The starting design is a nanobody that sits against a prophage protein mainly through its CDR3 loop.

Target: MSTPLKMELLIDGKKQTFTESFIPAGRILDALDLIETDNSDRKLRDVFEERVAFLAKVFTNPLATTEAIWNGFNAIDFDDRTFAIICKVAGVNPKKLQMATTPE

Starting design: QVQLVESGGGLVQAGGSLRLSCAASGIDISFYDMAWYRQDPGKQRALVARITKDEDIDYDDSVKGRFTISRDNAKNTVHLQMNSLKPEDTAVYYCNAFWFSVRLKYWGQGTQVTVSS

In silico complex, binder last:
Amino acid sequence: MSTPLKMELLIDGKKQTFTESFIPAGRILDALDLIETDNSDRKLRDVFEERVAFLAKVFTNPLATTEAIWNGFNAIDFDDRTFAIICKVAGVNPKKLQMATTPE
Amino acid sequence: QVQLVESGGGLVQAGGSLRLSCAASGIDISFYDMAWYRQDPGKQRALVARITKDEDIDYDDSVKGRFTISRDNAKNTVHLQMNSLKPEDTAVYYCNAFWFSVRLKYWGQGTQVTVSS
């Protein structure tokens, strides 16, 4: 049916891939909140902290802690890579969403 | 504090050209989708041209082939080259910066473009 959700982290100098084949439907609502919330009055730090907390909730492997997630992504592509995972949980295509979204 | 400052608007005869500029401060536009919107009295702002942080470009059908959006991330500026101007292009034009994936947005104060017959 659908491709399993994956997250690749660098842990102790080596790539480790985390996989989830079953994701409770409630995570869709969490993902949509992350995608749809206007953050213009918020610190970027707080927005990214919420993303990491979401990822740690979705990936059930005990090694996928918030600390491991913060340390395992390259800072330069953290936004793009974590957003792609959130969009996959929500069932949205990030490029289509980007082109369809107005800043209001 | 973030500021987007538009310039380059004004009065021009039909068939003429204008170049709008948007200078950003307080943000690094390399993280932002940049766009020009227009507003007609009593209407919502409408997209004219957008250039994403990855340089994908989208134009309203009415301006394709006449307008060109560009960005210079090193100078933190965005431009709209407006050629073959028509009276219907008359509007207030706004610069917009949008960090789509975090939904962080800023607007300029607008610059008037008036195209006379």

Numbering runs sequentially along each chain, not by an antibody scheme. CDR3 lies across the target's helical residues Leu44, Phe48, Asp79 and Phe83 and follows its loop around Asn39. CDR1, CDR2 and the framework reach the target's C-terminal stretch. All structures and binding outcomes here are computed, not measured. Each trial alters the template, the best binder so far, and the contact partners named belong to the target.

## Trial 1

Asp54 in CDR2 grazes target Lys95, while Ser101 hydrogen-bonds to Asp79 and rests on Phe83. Are Asp54Gln and Ser101Met a gain, a loss or a wash?

Prediction: A loss. Gln54 only brushes Gln98. Met101 lies against Asp79, Asp80 and Phe83 but lacks serine's hydrogen-bonding hydroxyl, a likely cost.

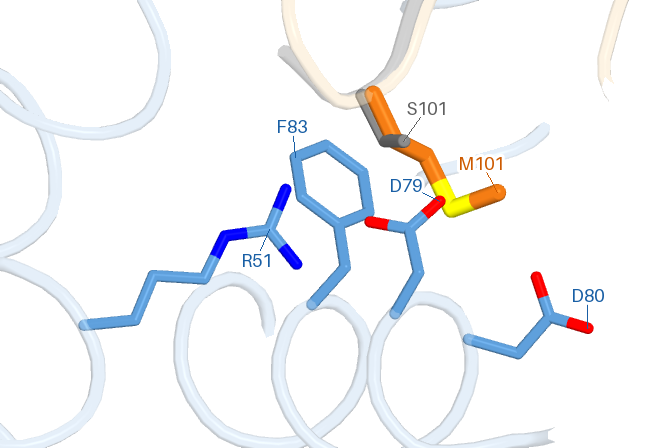
Ser101Met, with the old side chain gray, the new one orange, and target Arg51, Asp79, Asp80 and Phe83 blue. Each close-up shows one of several predicted models, with close polar atoms joined by dashes; the description keeps to bonds found in a majority of the models.

## Trial 2

Arg50 in CDR2 bonds to the target backbone at Met99 and Thr101, and Leu104 touches Ser40. Do Arg50Tyr and Leu104Tyr hurt or help binding?

Prediction: Neither, so the template stays. Tyr50 loses both bonds, while Tyr104 bonds to the backbone of Arg42 and Leu44. The effects may cancel.

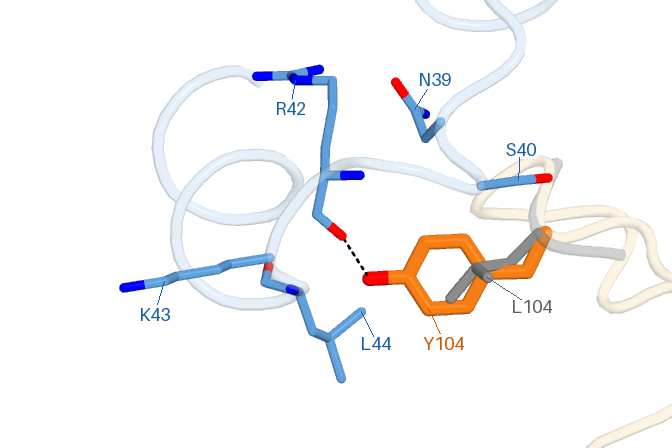
Leu104Tyr beside target Asn39, Ser40, Arg42 and Leu44.

## Trial 3

Ser101 bonds to target Asp79, and Val102 nestles against Leu44, Val47 and Phe48. With Ser101Asp and Val102Leu, does the binder hold more or less avidly?

Prediction: Far less avidly, with no reliable pose. Asp101 would probably repel Asp79, and leucine may crowd valine's site.

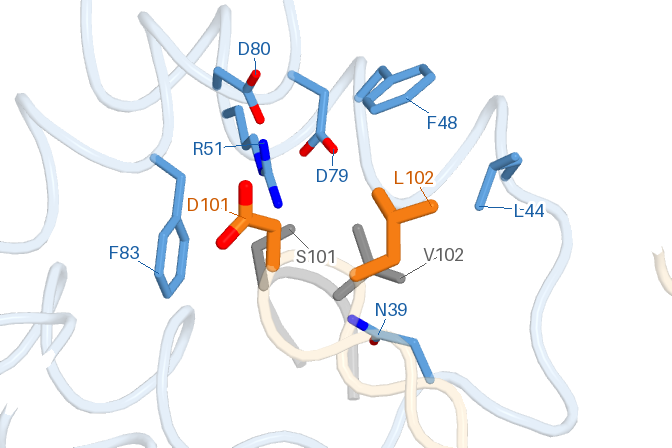
Ser101Asp and Val102Leu near target Leu44, Phe48 and Asp79.

## Trial 4

Asp56 in CDR2 forms a salt bridge with target Lys95, and Ser101 sits by Asp79 and Phe83. How does the Asp56Trp, Ser101Tyr variant stack up against the template?

Prediction: Far behind, and its placement is uncertain. Tryptophan cannot keep the salt bridge, and tyrosine may be too bulky for serine's space.

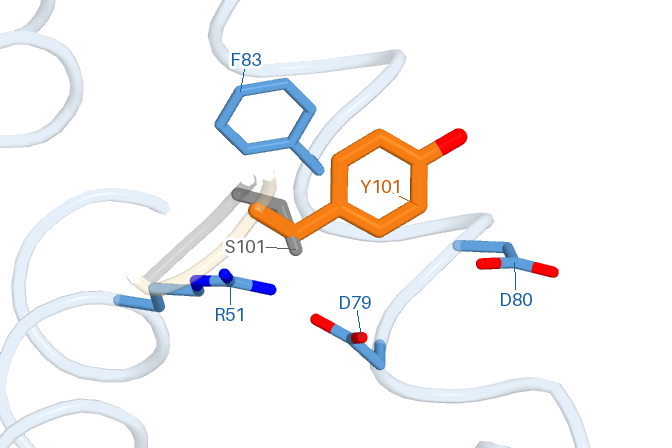
Ser101Tyr among target Arg51, Asp79, Asp80 and Phe83.

## Trial 5

Val102 covers target Leu44, Val47 and Phe48, while Lys105 pairs with Asp38. Would you expect Val102Lys and Lys105Asn to loosen the hold?

Prediction: Yes, greatly, and no dependable pose emerges. The pair plausibly puts a charge on a hydrophobic patch while removing a salt bridge.

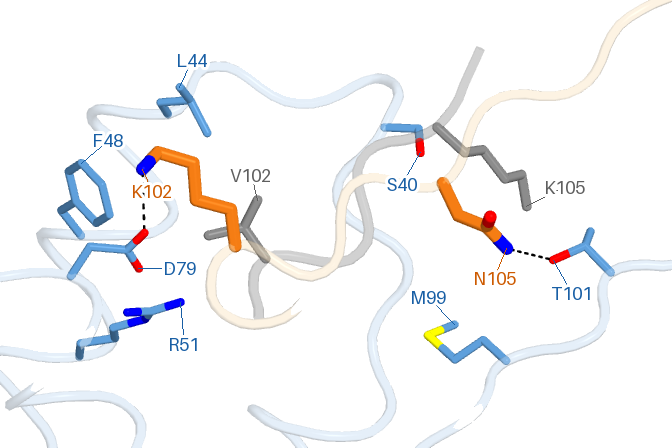
Val102Lys and Lys105Asn near target Ser40, Leu44 and Phe48.

## Trial 6

Thr52 in CDR2 skims target Gln98 and Met99. Arg103 touches Glu36 and Thr37 and bonds backbone to backbone with Asn39. Do Thr52Leu and Arg103Thr bring a gain, a loss or a wash?

Prediction: A wash, leaving the template in place. Leu52 meets Gln98 and Met99 more fully. Thr103 keeps the Asn39 bond and swaps a bond to Glu36's backbone for one to Ile35's, suggesting that arginine is dispensable.

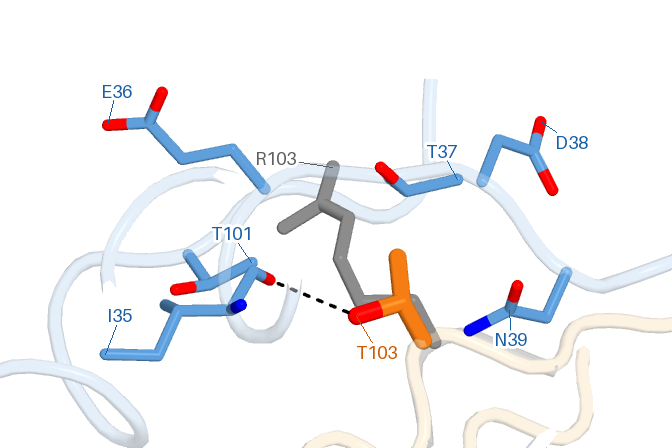
Arg103Thr along the target stretch from Ile35 to Asn39.

## Trial 7

Phe100 lies against target Phe83, Leu97, Gln98 and Thr101, and Val102 bonds through its backbone to Asn39. Do Phe100Thr and Val102Pro hurt or help?

Prediction: They hurt badly, leaving the pose unresolved. Threonine offers much less nonpolar surface, and proline has no backbone NH to donate. Either could matter.

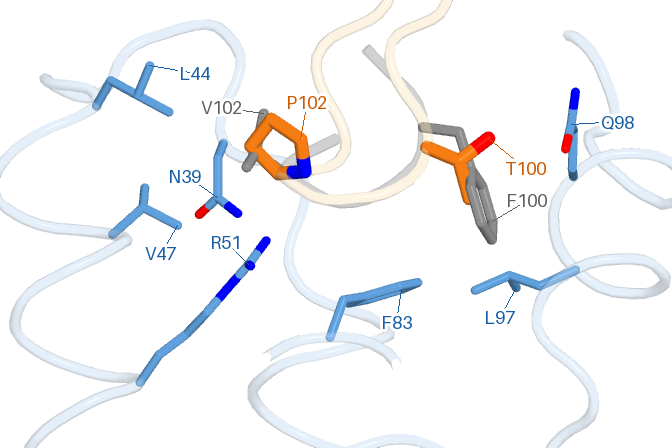
Phe100Thr and Val102Pro near target Asn39, Leu44, Phe83 and Leu97.

## Trial 8

Arg103 runs along target Glu36 and Thr37, and Leu104 rests on Ser40. Does the Arg103Phe, Leu104Ser variant bind more or less avidly?

Prediction: More avidly, and it becomes the template. Phe103 covers Glu36, Thr37 and Asp38 and keeps the Asn39 bond. Ser104 makes little contact, but binder Tyr106 gains a bond to Ser40's backbone. A small polar residue may let the two loops settle together, though some contacts with the target's tail disappear.

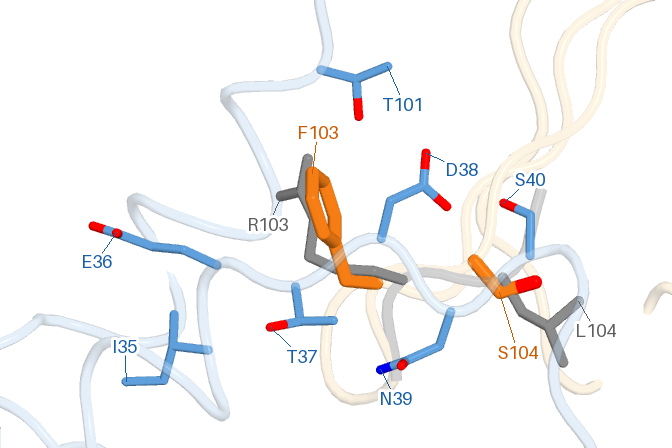
Arg103Phe and Leu104Ser beside the target stretch from Ile35 to Ser40.

## Trial 9

Phe103 covers target Glu36 to Asp38, and Tyr106 bonds to the backbone of Ser40. How do Phe103Gly and Tyr106Phe compare with the template?

Prediction: Ahead of it, so both carry forward. Gly103 retains only the Asn39 backbone bond, and Phe106 leans on Ser40. Lost contacts do not explain a gain, but glycine's flexibility may ease the backbone pairing.

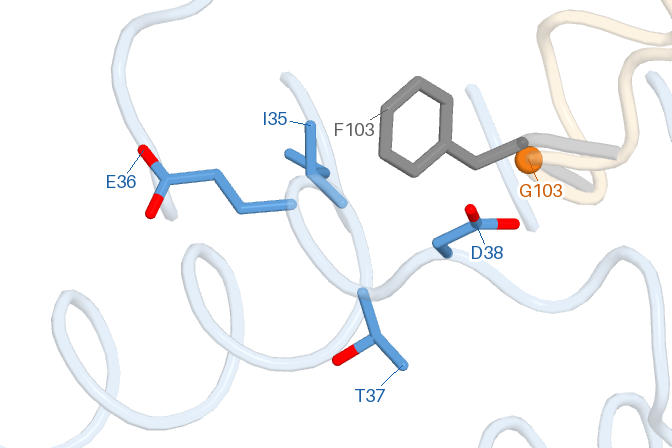
Phe103Gly beside target Ile35, Glu36, Thr37 and Asp38.

## Trial 10

Val102 now touches target Leu44 and Phe48, and Gly103 pairs with Asn39. Would Val102His and Gly103Lys loosen the hold?

Prediction: Yes, sharply. Both keep their Asn39 bonds, and Lys103 adds contacts from Glu36 to Asp38. His102 reaches Val47 but leaves Phe48, and its polar ring probably suits this patch poorly.

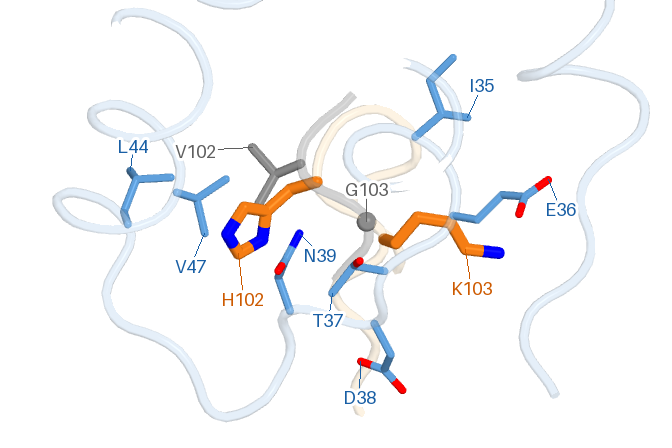
Val102His and Gly103Lys near target Glu36, Asn39, Leu44 and Val47.

## Trial 11

Val102 sits on target Leu44 and Phe48, and Phe106 on Ser40. Are Val102Glu and Phe106Leu a gain, a loss or a wash?

Prediction: A large loss, without a trustworthy pose. Burying a carboxylate against hydrophobic residues is probably costly, and leucine may not reach Ser40.

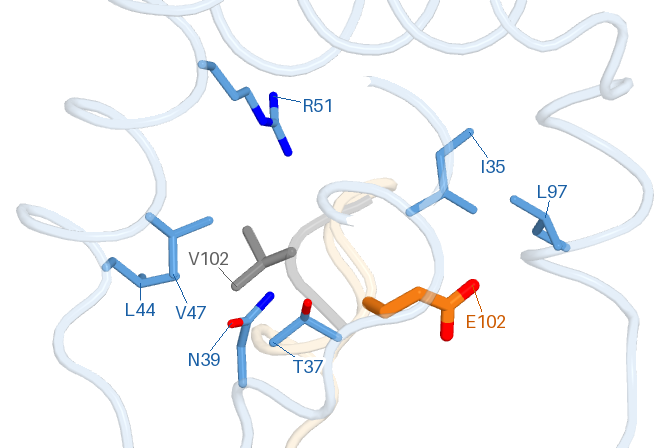
Val102Glu near target Asn39, Leu44, Val47 and Arg51.

## Trial 12

Phe100 contacts target Phe83, Pro94 and Gln98, while Gly103 bonds to Asn39. Do Phe100Leu and Gly103Val hurt or help?

Prediction: They hurt greatly, and the binder finds no clear position. Leucine may underfill the ring's site, while branched valine may restrict the loop.

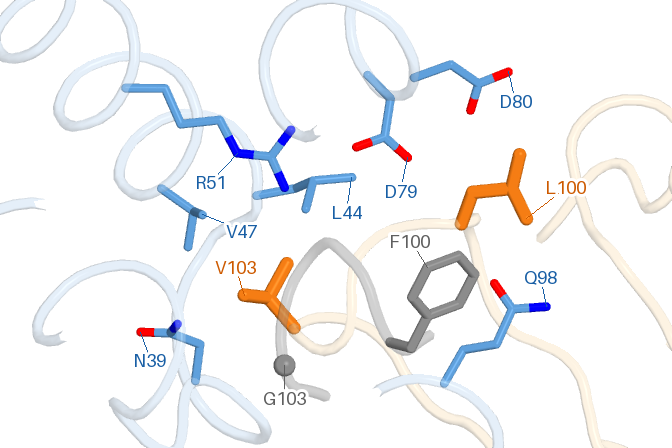
Phe100Leu and Gly103Val near target Asn39, Asp79 and Gln98.

## Trial 13

Asn96 at the base of CDR3 grazes target Thr102, and Phe106 rests on Ser40. Does the Asn96Thr, Phe106Gln variant bind more or less avidly?

Prediction: Much less avidly, with no credible pose. Asn96 has little contact to lose, which points tentatively to the missing ring at 106, though threonine could also disturb the loop.

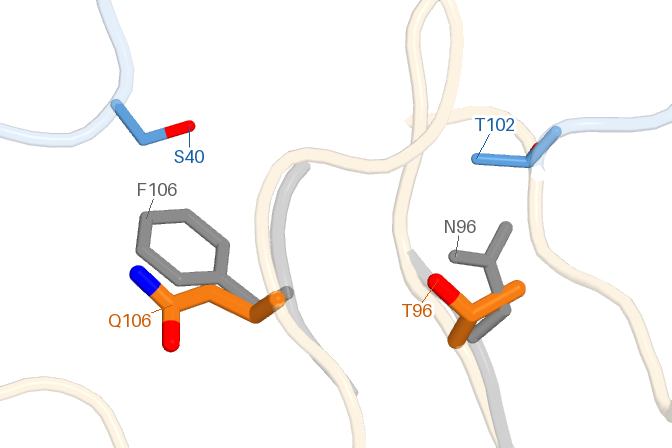
Asn96Thr and Phe106Gln laid onto the template's pose, beside target Ser40 and Thr102.

## Trial 14

Gly103 and Ser104 both bond to the backbone of target Asn39. Where do Gly103His and Ser104Leu leave the binder relative to the template?

Prediction: Far behind. His103 adds a bond to Ile35's backbone and contacts from Glu36 to Asp38. However, Leu104 loses serine's bond, and binder Phe106 leaves Ser40. The added bulk may unsettle this stretch of CDR3.

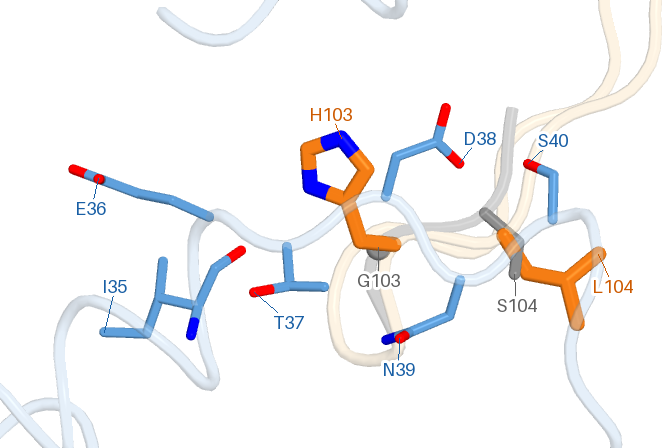
Gly103His and Ser104Leu along the target stretch from Ile35 to Ser40.

## Trial 15

Phe98 only skims target Leu97, Gln98 and Thr102. Lys105 touches Thr102 and bonds through its backbone to Ser40. Would you expect Phe98Tyr and Lys105Tyr to loosen the hold?

Prediction: No, they tighten it and enter the template. Tyr98 settles against Thr102. Tyr105 keeps the Ser40 bond, hydrogen-bonds to Asp38 and lies on Thr102 and Pro103. Binder Asn96 and Trp107 also gain bonds to the target's tail. Tyrosine's ring and hydroxyl plausibly help bridge loop and tail.

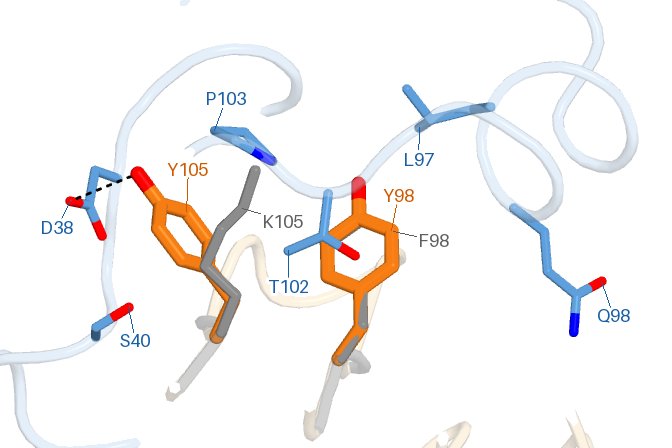
Phe98Tyr and Lys105Tyr near target Asp38, Ser40, Thr102 and Pro103.

## Trial 16

Tyr98 touches target Thr102, and Phe100 meets Phe83, Pro94, Leu97 and Gln98. Do Tyr98Phe and Phe100Leu give a gain, a loss or a wash?

Prediction: A large loss. The pose shifts, Phe98 moves to Met99, and both Leu100 and binder Asp33 lose Gln98. Earlier templates accommodate Phe98, so the smaller residue at 100 is the likelier cause.

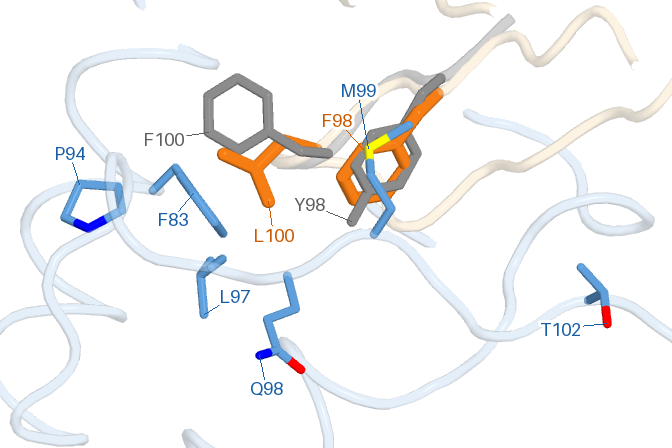
Tyr98Phe and Phe100Leu near target Phe83, Pro94, Gln98 and Met99.

## Trial 17

Ser104 lightly brushes target Asn39 and Ser40, and Phe106 leans on Ser40. Do Ser104Val and Phe106Leu hurt or help?

Prediction: They hurt badly. Val104 contacts Asn39 and Ser40 more closely, but Leu106 has no lasting contact with the target. A flat ring probably supports this edge better.

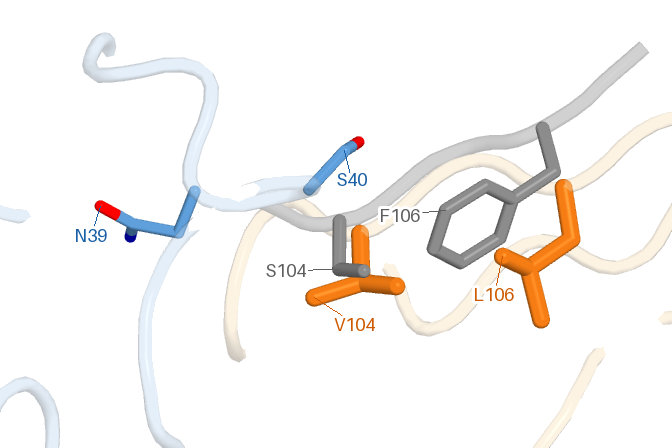
Ser104Val and Phe106Leu beside target Asn39 and Ser40.

## Trial 18

Val102 rests on target Leu44 and Phe48, while Tyr105 spans Asp38, Thr102 and Pro103. Does the Val102Arg, Tyr105Asn variant bind more or less avidly?

Prediction: Far less avidly. Arg102 keeps valine's contacts and adds a salt bridge to Asp79, but Asn105 gives up tyrosine's three partners, and binder Asp33 loses Gln98. The salt bridge apparently cannot offset the lost ring or arginine's bulk.

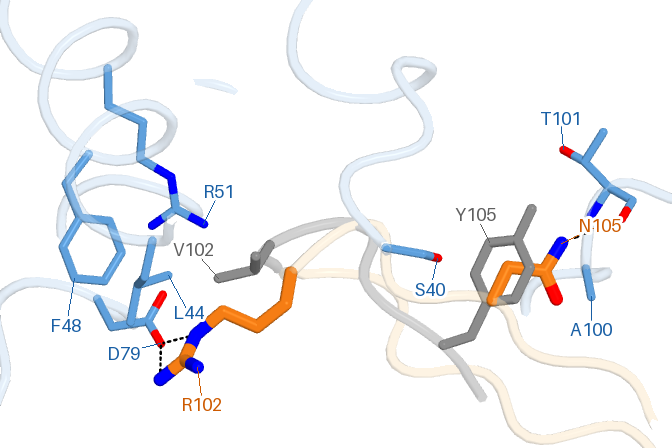
Val102Arg and Tyr105Asn near target Ser40, Leu44, Phe48 and Asp79.

## What the target wants

The best design comes from trial 15 and differs from the start by Phe98Tyr, Arg103Gly, Leu104Ser, Lys105Tyr and Tyr106Phe. It is predicted to bind far better, with a confidently modelled interface.

Final design: QVQLVESGGGLVQAGGSLRLSCAASGIDISFYDMAWYRQDPGKQRALVARITKDEDIDYDDSVKGRFTISRDNAKNTVHLQMNSLKPEDTAVYYCNAYWFSVGSYFWGQGTQVTVSS

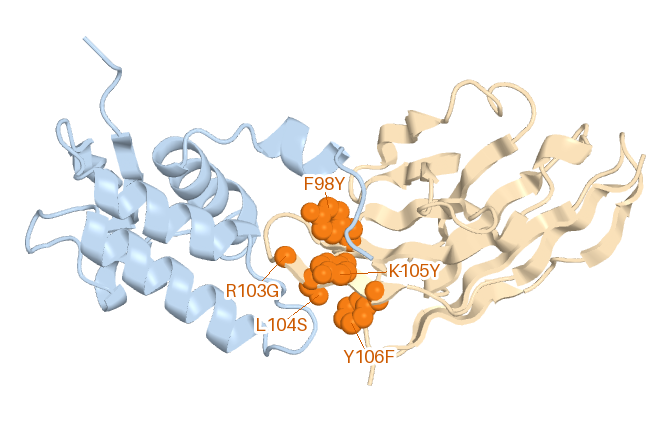
The final complex, with the target pale blue, the binder pale orange and the changed side chains as orange spheres.

Replacements come in pairs, so individual preferences are inferences. At the center, the predictions favor an aromatic Phe100 against target Phe83, Pro94 and Leu97, a small Ser101 bonding to Asp79, and a compact, hydrophobic Val102 on Leu44 and Phe48. Every variant altering one of these three fares worse.

Along the target's Asn39 loop, they favor backbone pairing through Gly103, a small polar Ser104, and a ring at 106 against Ser40. Toward the tail, they favor Tyr98 on Thr102 and Tyr105 linking Asp38 to Thr102 and Pro103. Binder Asp33, Lys53, Trp99 and Trp107 also contact the target, but their importance is untested.

The predictions argue against bulk or charge at 101 and 102, and against removing the rings at 100, 105 and 106. Extra contacts alone are a poor guide: larger residues at 103 can touch more of the target in variants computed to bind far worse.